# Side-chain chemistry at a nanobody interface with a DUF1488 family protein

A surface that mixes charged and nonpolar residues poses a double problem: a binder must cover the hydrocarbon without leaving charges stripped of water and unpaired. The site on this target, a DUF1488 family protein from Alcaligenaceae, is such a surface, formed from helix, strand and loops.

Target sequence: MGVDESVKYQISPARIIFSFHTAENQKVIAQVSLYALERLVGRELRNADMCLEAYVLHKEAIHSVVLDRRGTSDSELITVTLPDVLKIKLTANEASLDAS

Starting nanobody (VHH): QVKLQESGGGLVQPGESLTLSCAVSVRISSLLTVGWYRQAPGKQREMVASIFRSGSTFYLDSVKGRFTVSRDNTKNTVKLQMNSLKPEDTAIYYCNAALFSGGRLGFYWGQGTQVTVSS

The predicted pose of the binder on its target:
């Protein structure tokens, strides 16, 4: 049974704010910028649905970045940004964004 | 509350085909995403194939060209056609949906159906 997550699309500035639980059952709150999401999928994201879809598609990688940085960063809200995304190299997901 | 029920799993030989089906308790058109994950023993769960509300699809590289995900909005079902099955496809397959409502994104899972590919 999966764990329900709180996810919010925010428009000023455009970003996804989200929460999840670690394997140790600690709640983590973070965000990912619109620009980072666009680079993950390689296209413009023009509405909330597209942003949420991009988040869902890359959720595990985004969470992994947050967990890595939480271990080196105290208490601050972590924002996944373009530099984080470029390190991730999520190329396996690019080929699947075809219109069906 | 979204309920998902998988069916169609089983034991097959390499090279054979299976069709998995998932009955969904809400209109599929209201879901942000719907699709299939799998988990083999001792491995992390992975997304296999998904359909997004936008019409886009995702396929795991190792199944691309062999698996096809589709939805039937009239019958409220999601299907995964699995062709040219390989032993490495052996896993429990889970139907999954994401619903965005009231500013929240919820994830819902079926109980899973076993697919075993053995020589």
């Amino acid at each position: 049974m999966g764990v329900d997550e709180s996810v919010k699309y925010q428009i000023s500035p455009a970003r996804i704010i989200f929460s999840f639980h670690t394997a140790e059952n600690q709640k983590v709150i973070a965000q990912v910028s619109l620009y980072a999401l666009e680079r993950l999928v390689g296209r413009e994201l023009r509405n909330a649905d597209m942003c949420l879809e991009a988040y869902v598609l890359h959720k595990e990688a985004i969470h992994s970045v947050v967990l890595d940085r939480r271990g080196t960063s105290d208490s601050e809200l972590i924002t996944v940004t373009l530099p984080d995304v470029l390190k991730i190299k999520l190329t396996a997901n690019e080929a699947s964004l075809d219109a069906s | 509350q979204v309920k998902l029920q998988e069916s169609g799993g089983g034991l097959v030989q390499p090279g054979e085909s299976l069709t998995l089906s998932c009955a969904v308790s809400v209109r599929i058109s209201s879901l942000l995403t719907v699709g299939w994950y799998r988990q083999a023993p001792g491995k992390q769960r992975e997304m296999v194939a998904s359909i997004f509300r936008s019409g886009s699809t995702f396929y795991l590289d190792s199944v691309k060209g062999r698996f096809t995900v589709s939805r039937d909005n009239t019958k409220n079902t999601v299907k995964l056609q699995m062709n040219s099955l390989k032993p490495e496809d052996t896993a429990i397959y889970y139907c999954n949906a994401a619903l965005f409502s009231g500013g929240r994104l919820g994830f819902y899972w079926g109980q899973g159906t076993q697919v075993t590919v053995s020589s």

All structures and effects come from comparing computed models of the complex, and none is measured. Numbering is sequential along each chain and follows no antibody scheme. Residues belong to the binder unless identified as the target's. Each variant is built on the incumbent, the best design so far.

## 1. T33I, G103R and R104L

T33 in CDR1 rests against target V56, while in CDR3, G103 grazes target V7 and K8, and R104 target S6 and V7. Taken together, the substitutions appear to disfavor predicted binding. No reliable model of the complex emerges, so the cause is unclear.

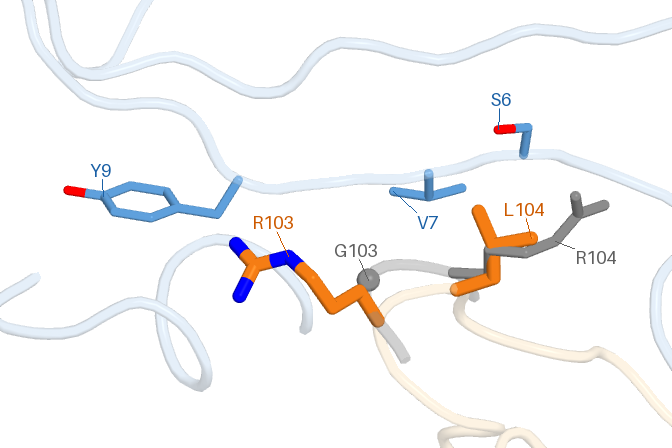
R104L and G103R near target S6, V7 and Y9, with old side chains gray, new ones orange and target residues blue. The close-ups each come from a single predicted structure, whose polar contacts are dashed; the discussion ignores those that don't recur across predictions.

## 2. F52Y, R53L and S54G

In CDR2, F52 covers target E53 and L57, R53 forms a salt bridge with target D49, and both R53 and S54 hydrogen-bond to target E53. The variant shows far poorer predicted binding and cannot be placed with confidence. Removing the partners of two carboxylates is a plausible cause.

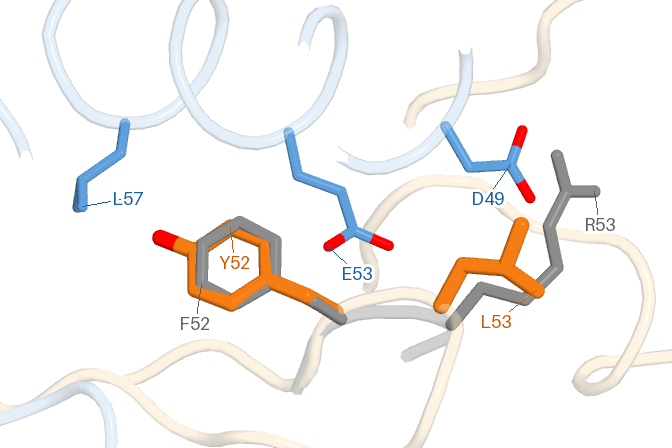
F52Y and R53L, overlaid on the incumbent's pose, with target D49, E53 and L57.

## 3. F58T and F100W

F58 in CDR2 lies against target L57 and S96, and F100 in CDR3 against target L52. The sequence containing these substitutions is predicted to bind more loosely. Its geometry is uncertain, but threonine may cover too little surface, or tryptophan need too much room.

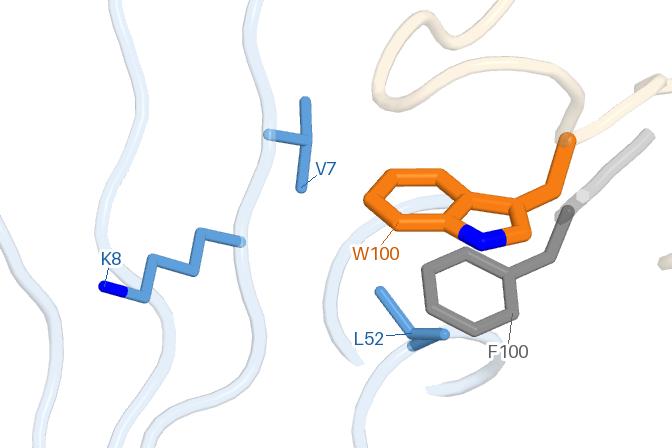
F100W beside target V7, K8 and L52.

## 4. F58K and L105T

F58 meets target L57 and S96, and L105 in CDR3 meets target V7 and Y55. Under these substitutions, predicted affinity goes down sharply. No dependable contacts can be read, though making two hydrophobic contact residues polar probably sacrifices favorable burial.

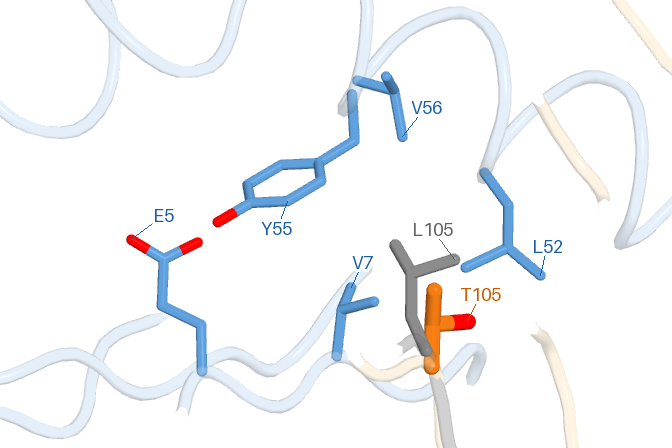
L105T among target E5, V7, L52, Y55 and V56.

## 5. F52L, F100G and L105S

F52 touches target E53 and L57, F100 target L52, and L105 target V7 and Y55. Binding after these substitutions is, by prediction, greatly reduced. The model settles on no clear arrangement, perhaps because so much nonpolar surface disappears at once.

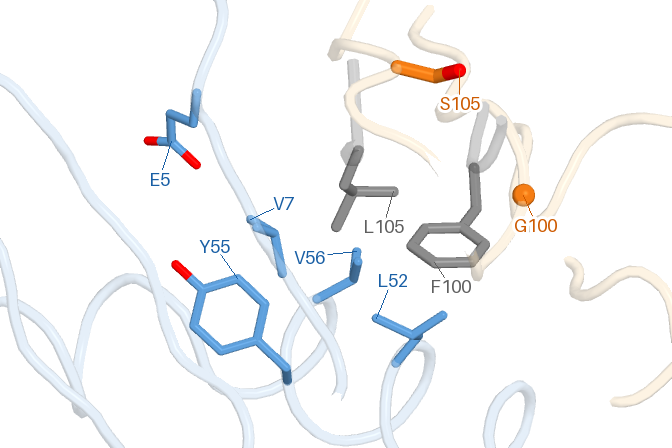
L105S and F100G, overlaid on the incumbent's pose, with target V7, L52 and Y55.

## 6. S56K, T57R and F107R

In CDR2, S56 touches target L97 and T57 bonds to its backbone, while F107 in CDR3 contacts target E5, V56 and K59. Against the incumbent, the variant is expected to lose heavily on binding. Its placement is unresolved, but the long cations may disturb the loop contact or, at 107, repel target K59.

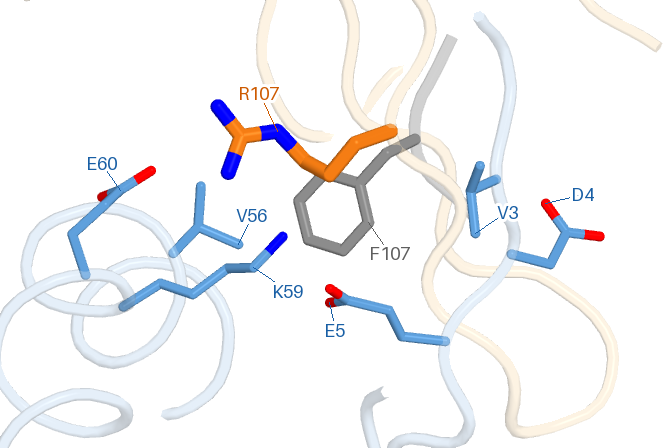
F107R near target E5, V56, K59 and E60.

## 7. S54K, G55D and G103R

S54 hydrogen-bonds to target E53, neighboring G55 has no stable contact, and G103 skims target V7 and K8. As a set, the substitutions appear to disfavor modelled binding. The structure is uncertain, although lysine may be too long to replace serine's bond, and aspartate adds negative charge near an acidic surface.

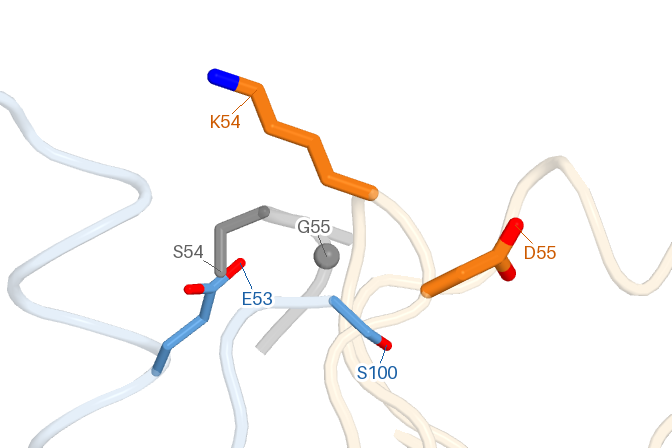
S54K and G55D with target E53 and S100.

## 8. L32P, F58I and G103A

L32 in CDR1 lies across target D49, L52 and E53, F58 meets target L57 and S96, and G103 brushes target V7 and K8. The variant shows much poorer computed binding, with no trustworthy pose. Proline may distort CDR1, and isoleucine may be a poor substitute for a flat ring.

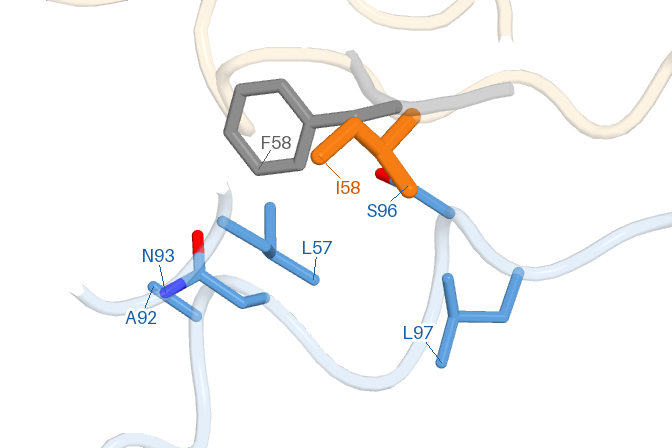
F58I, overlaid on the incumbent's pose, with target L57, S96 and L97.

## 9. T33D, R53L and L105P

T33 contacts target V56, R53 pairs with target D49, and L105 sits against target V7 and Y55. This sequence is predicted to bind far more loosely, and the starting design remains the incumbent. The complex is poorly defined; a charge beside valine, a lost salt bridge and a constrained CDR3 could each contribute.

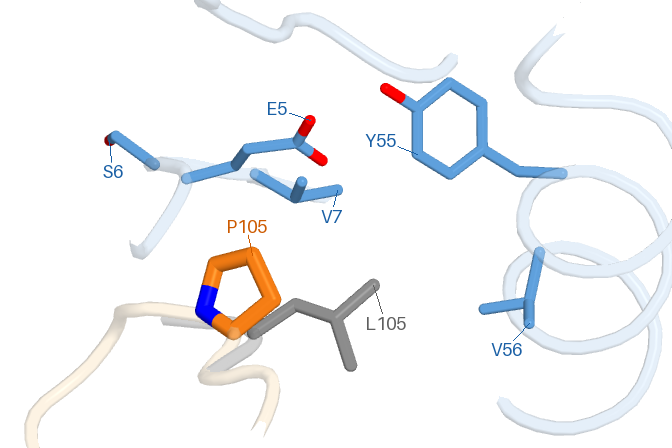
L105P, overlaid on the incumbent's pose, with target S6, V7 and Y55.

## 10. L32F, F58Y and F107L

L32 covers target D49, L52 and E53, F58 target L57 and S96, and F107 target E5, V56 and K59. Under these substitutions, predicted affinity goes up, and all three are carried forward.

The pose shifts. F32 keeps the same partners, Y58 meets target L57 and L97, and L107 retains target E5 and K59 while gaining a backbone hydrogen bond to the former. F52 moves from target L57 to V56, which T33 releases. The smaller leucine may let CDR3 approach the target strand, though its contribution is not isolated.

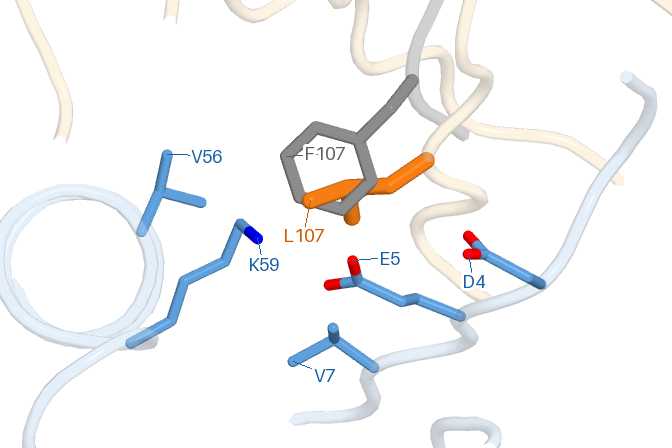
F107L with target D4, E5, V56 and K59.

## 11. G55A, F100H and L105E

G55 has no lasting contact, F100 touches target L52, and L105 now lies against target V7 and L52, bonding to the valine's backbone. Modelled binding after these substitutions is greatly reduced. No credible pose results, but a carboxylate and a polar ring probably suit this nonpolar patch poorly.

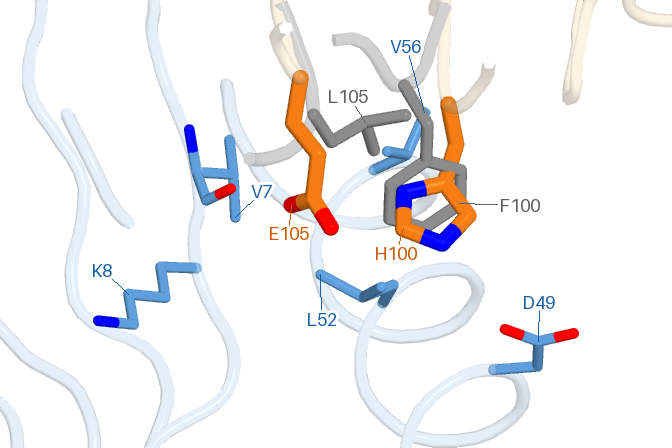
L105E and F100H, overlaid on the incumbent's pose, with target V7, D49 and L52.

## 12. S56N, T57I and G106L

S56 now only grazes target E53, T57 has no steady partner, and G106 in CDR3 brushes target E5. Against the incumbent, the variant is predicted to win on binding, and all three substitutions are kept.

N56 hydrogen-bonds to target E53, as Y58 now does. L106 rests on target S6, while I57 only skims target D98 and S100. Better pairing of the carboxylate and added cover for the strand are both plausible reasons.

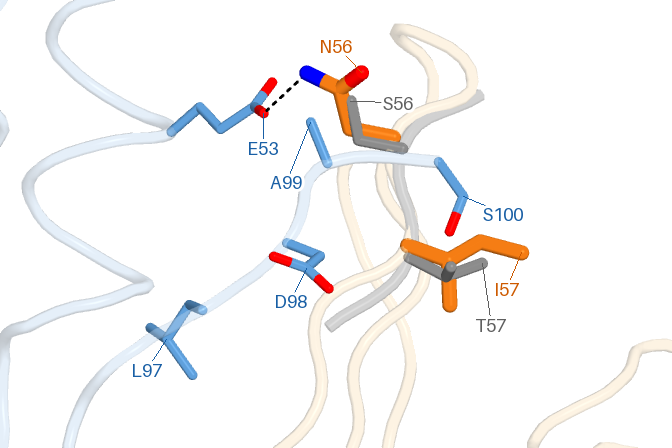
S56N and T57I with target E53, L97, D98 and S100.

## 13. G55F, Y58F and L107V

G55 still lacks a partner. Y58 hydrogen-bonds to target E53 and touches target L57 and A99, while L107 contacts target E5 and K59. Together, the substitutions appear binding-neutral in the prediction, and the incumbent stays.

F55 spreads over a patch including target V41, L45 and L57, and V107 bonds to the backbone of target D4 and E5 but leaves target K59. Positions 56 and 58 both lose their hydrogen bonds to target E53, which may cancel the gain in burial.

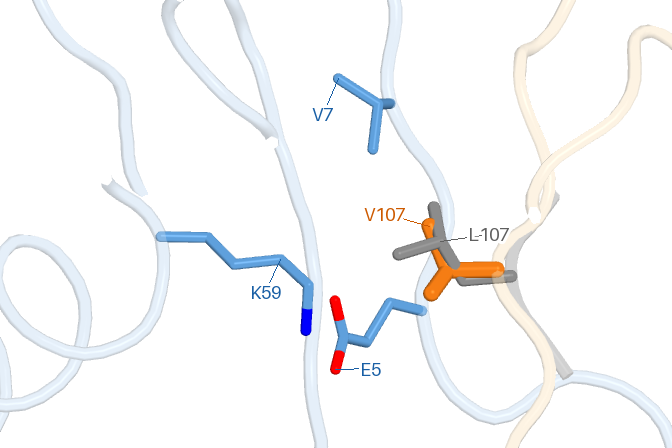
L107V beside target E5, V7 and K59.

## 14. A98G and F100M

In CDR3, A98 makes no persistent contact and F100 leans on target L52. The variant shows better predicted binding and becomes the incumbent.

M100 keeps target L52, G98 remains without a partner, and the L105 side chain shifts from target V7 to L52. Flexible methionine may fit more easily, but these small contact changes do not clearly explain the gain.

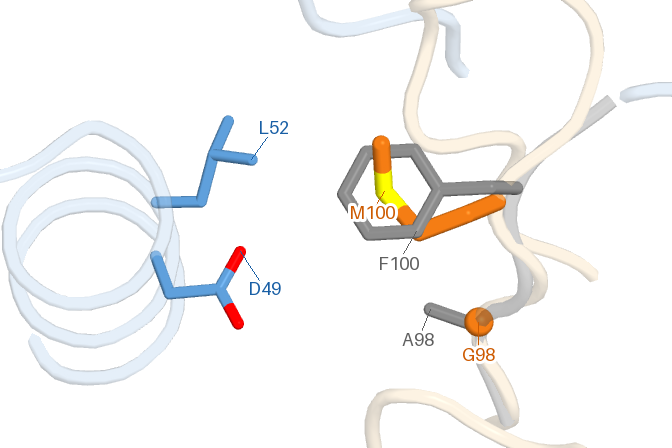
F100M and A98G with target D49 and L52.

## 15. L107W and Y108H

L107 bonds to the backbone of target D4 and E5 and touches target K59, while adjacent Y108 covers target V3. The sequence containing these substitutions is expected to bind far more loosely.

W107 contacts target E5, V7 and V56 but loses the backbone bonds, H108 has no stable partner, and the hydrogen bonds from Q44 to target E60 and Y58 to target E53 disappear. The bulky indole may pry CDR3 off the strand.

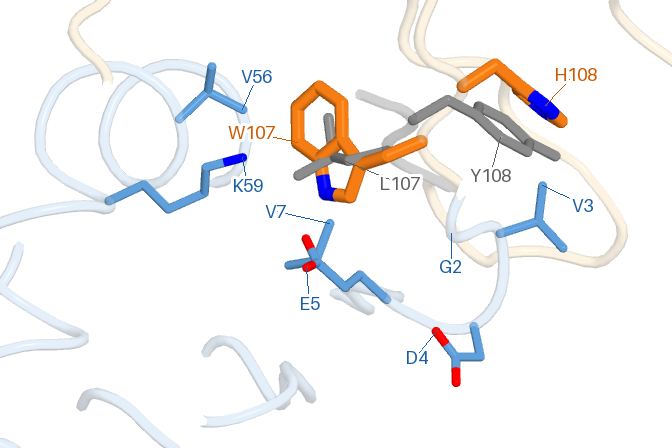
L107W and Y108H with target V3, D4, E5, V7 and V56.

## 16. R104I and L107F

R104 hydrogen-bonds to target S6 and lies against the like-charged target K8, while L107 pairs with the backbone of target D4 and E5. Under these substitutions, computed affinity goes down, and neither is kept.

I104 still touches target K8 but loses the hydrogen bond. F107 reaches target V7 and V56 while giving up the backbone bond to target D4. The lost bonds seem to outweigh the added packing and any relief of repulsion.

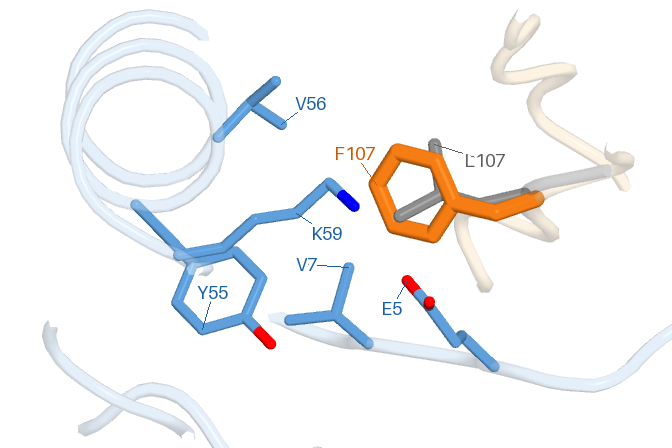
L107F among target E5, V7, Y55, V56 and K59.

## The resulting design

Variant 14 is the best overall and is predicted to bind far better than the start. It carries L32F, S56N, T57I, F58Y, A98G, F100M, G106L and F107L.

Final sequence: QVKLQESGGGLVQPGESLTLSCAVSVRISSLFTVGWYRQAPGKQREMVASIFRSGNIYYLDSVKGRFTVSRDNTKNTVKLQMNSLKPEDTAIYYCNAGLMSGGRLLLYWGQGTQVTVSS

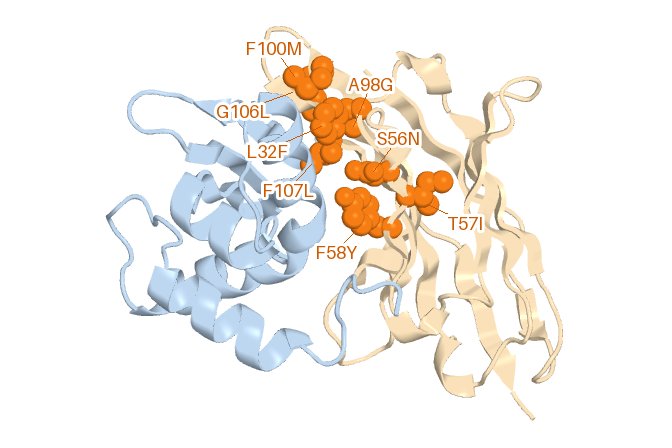
The final complex, with the target pale blue, the binder pale orange and side chains that differ from the start as orange spheres.

## What the target asks of a binder

Along the target helix, the predictions favor hydrophobic cover bordered by polar partners. F32, M100 and L105 gather around target L52, and F52 and Y58 lie over target L57. R53 pairs with target D49, while S54, N56 and Y58 hydrogen-bond to target E53. Framework residues Y37, Q44 and R45 engage target E60, though they remain untested.

Along the target strand, the predictions favor backbone pairing through leucines at 105 and 107, with L106 and Y108 covering target V3. They argue against polar residues or proline at 105, a large ring or a charge at 107, loss of the ring at 58, and removal of the carboxylates' partners. Because every variant combines substitutions, each of these single-position preferences remains an inference.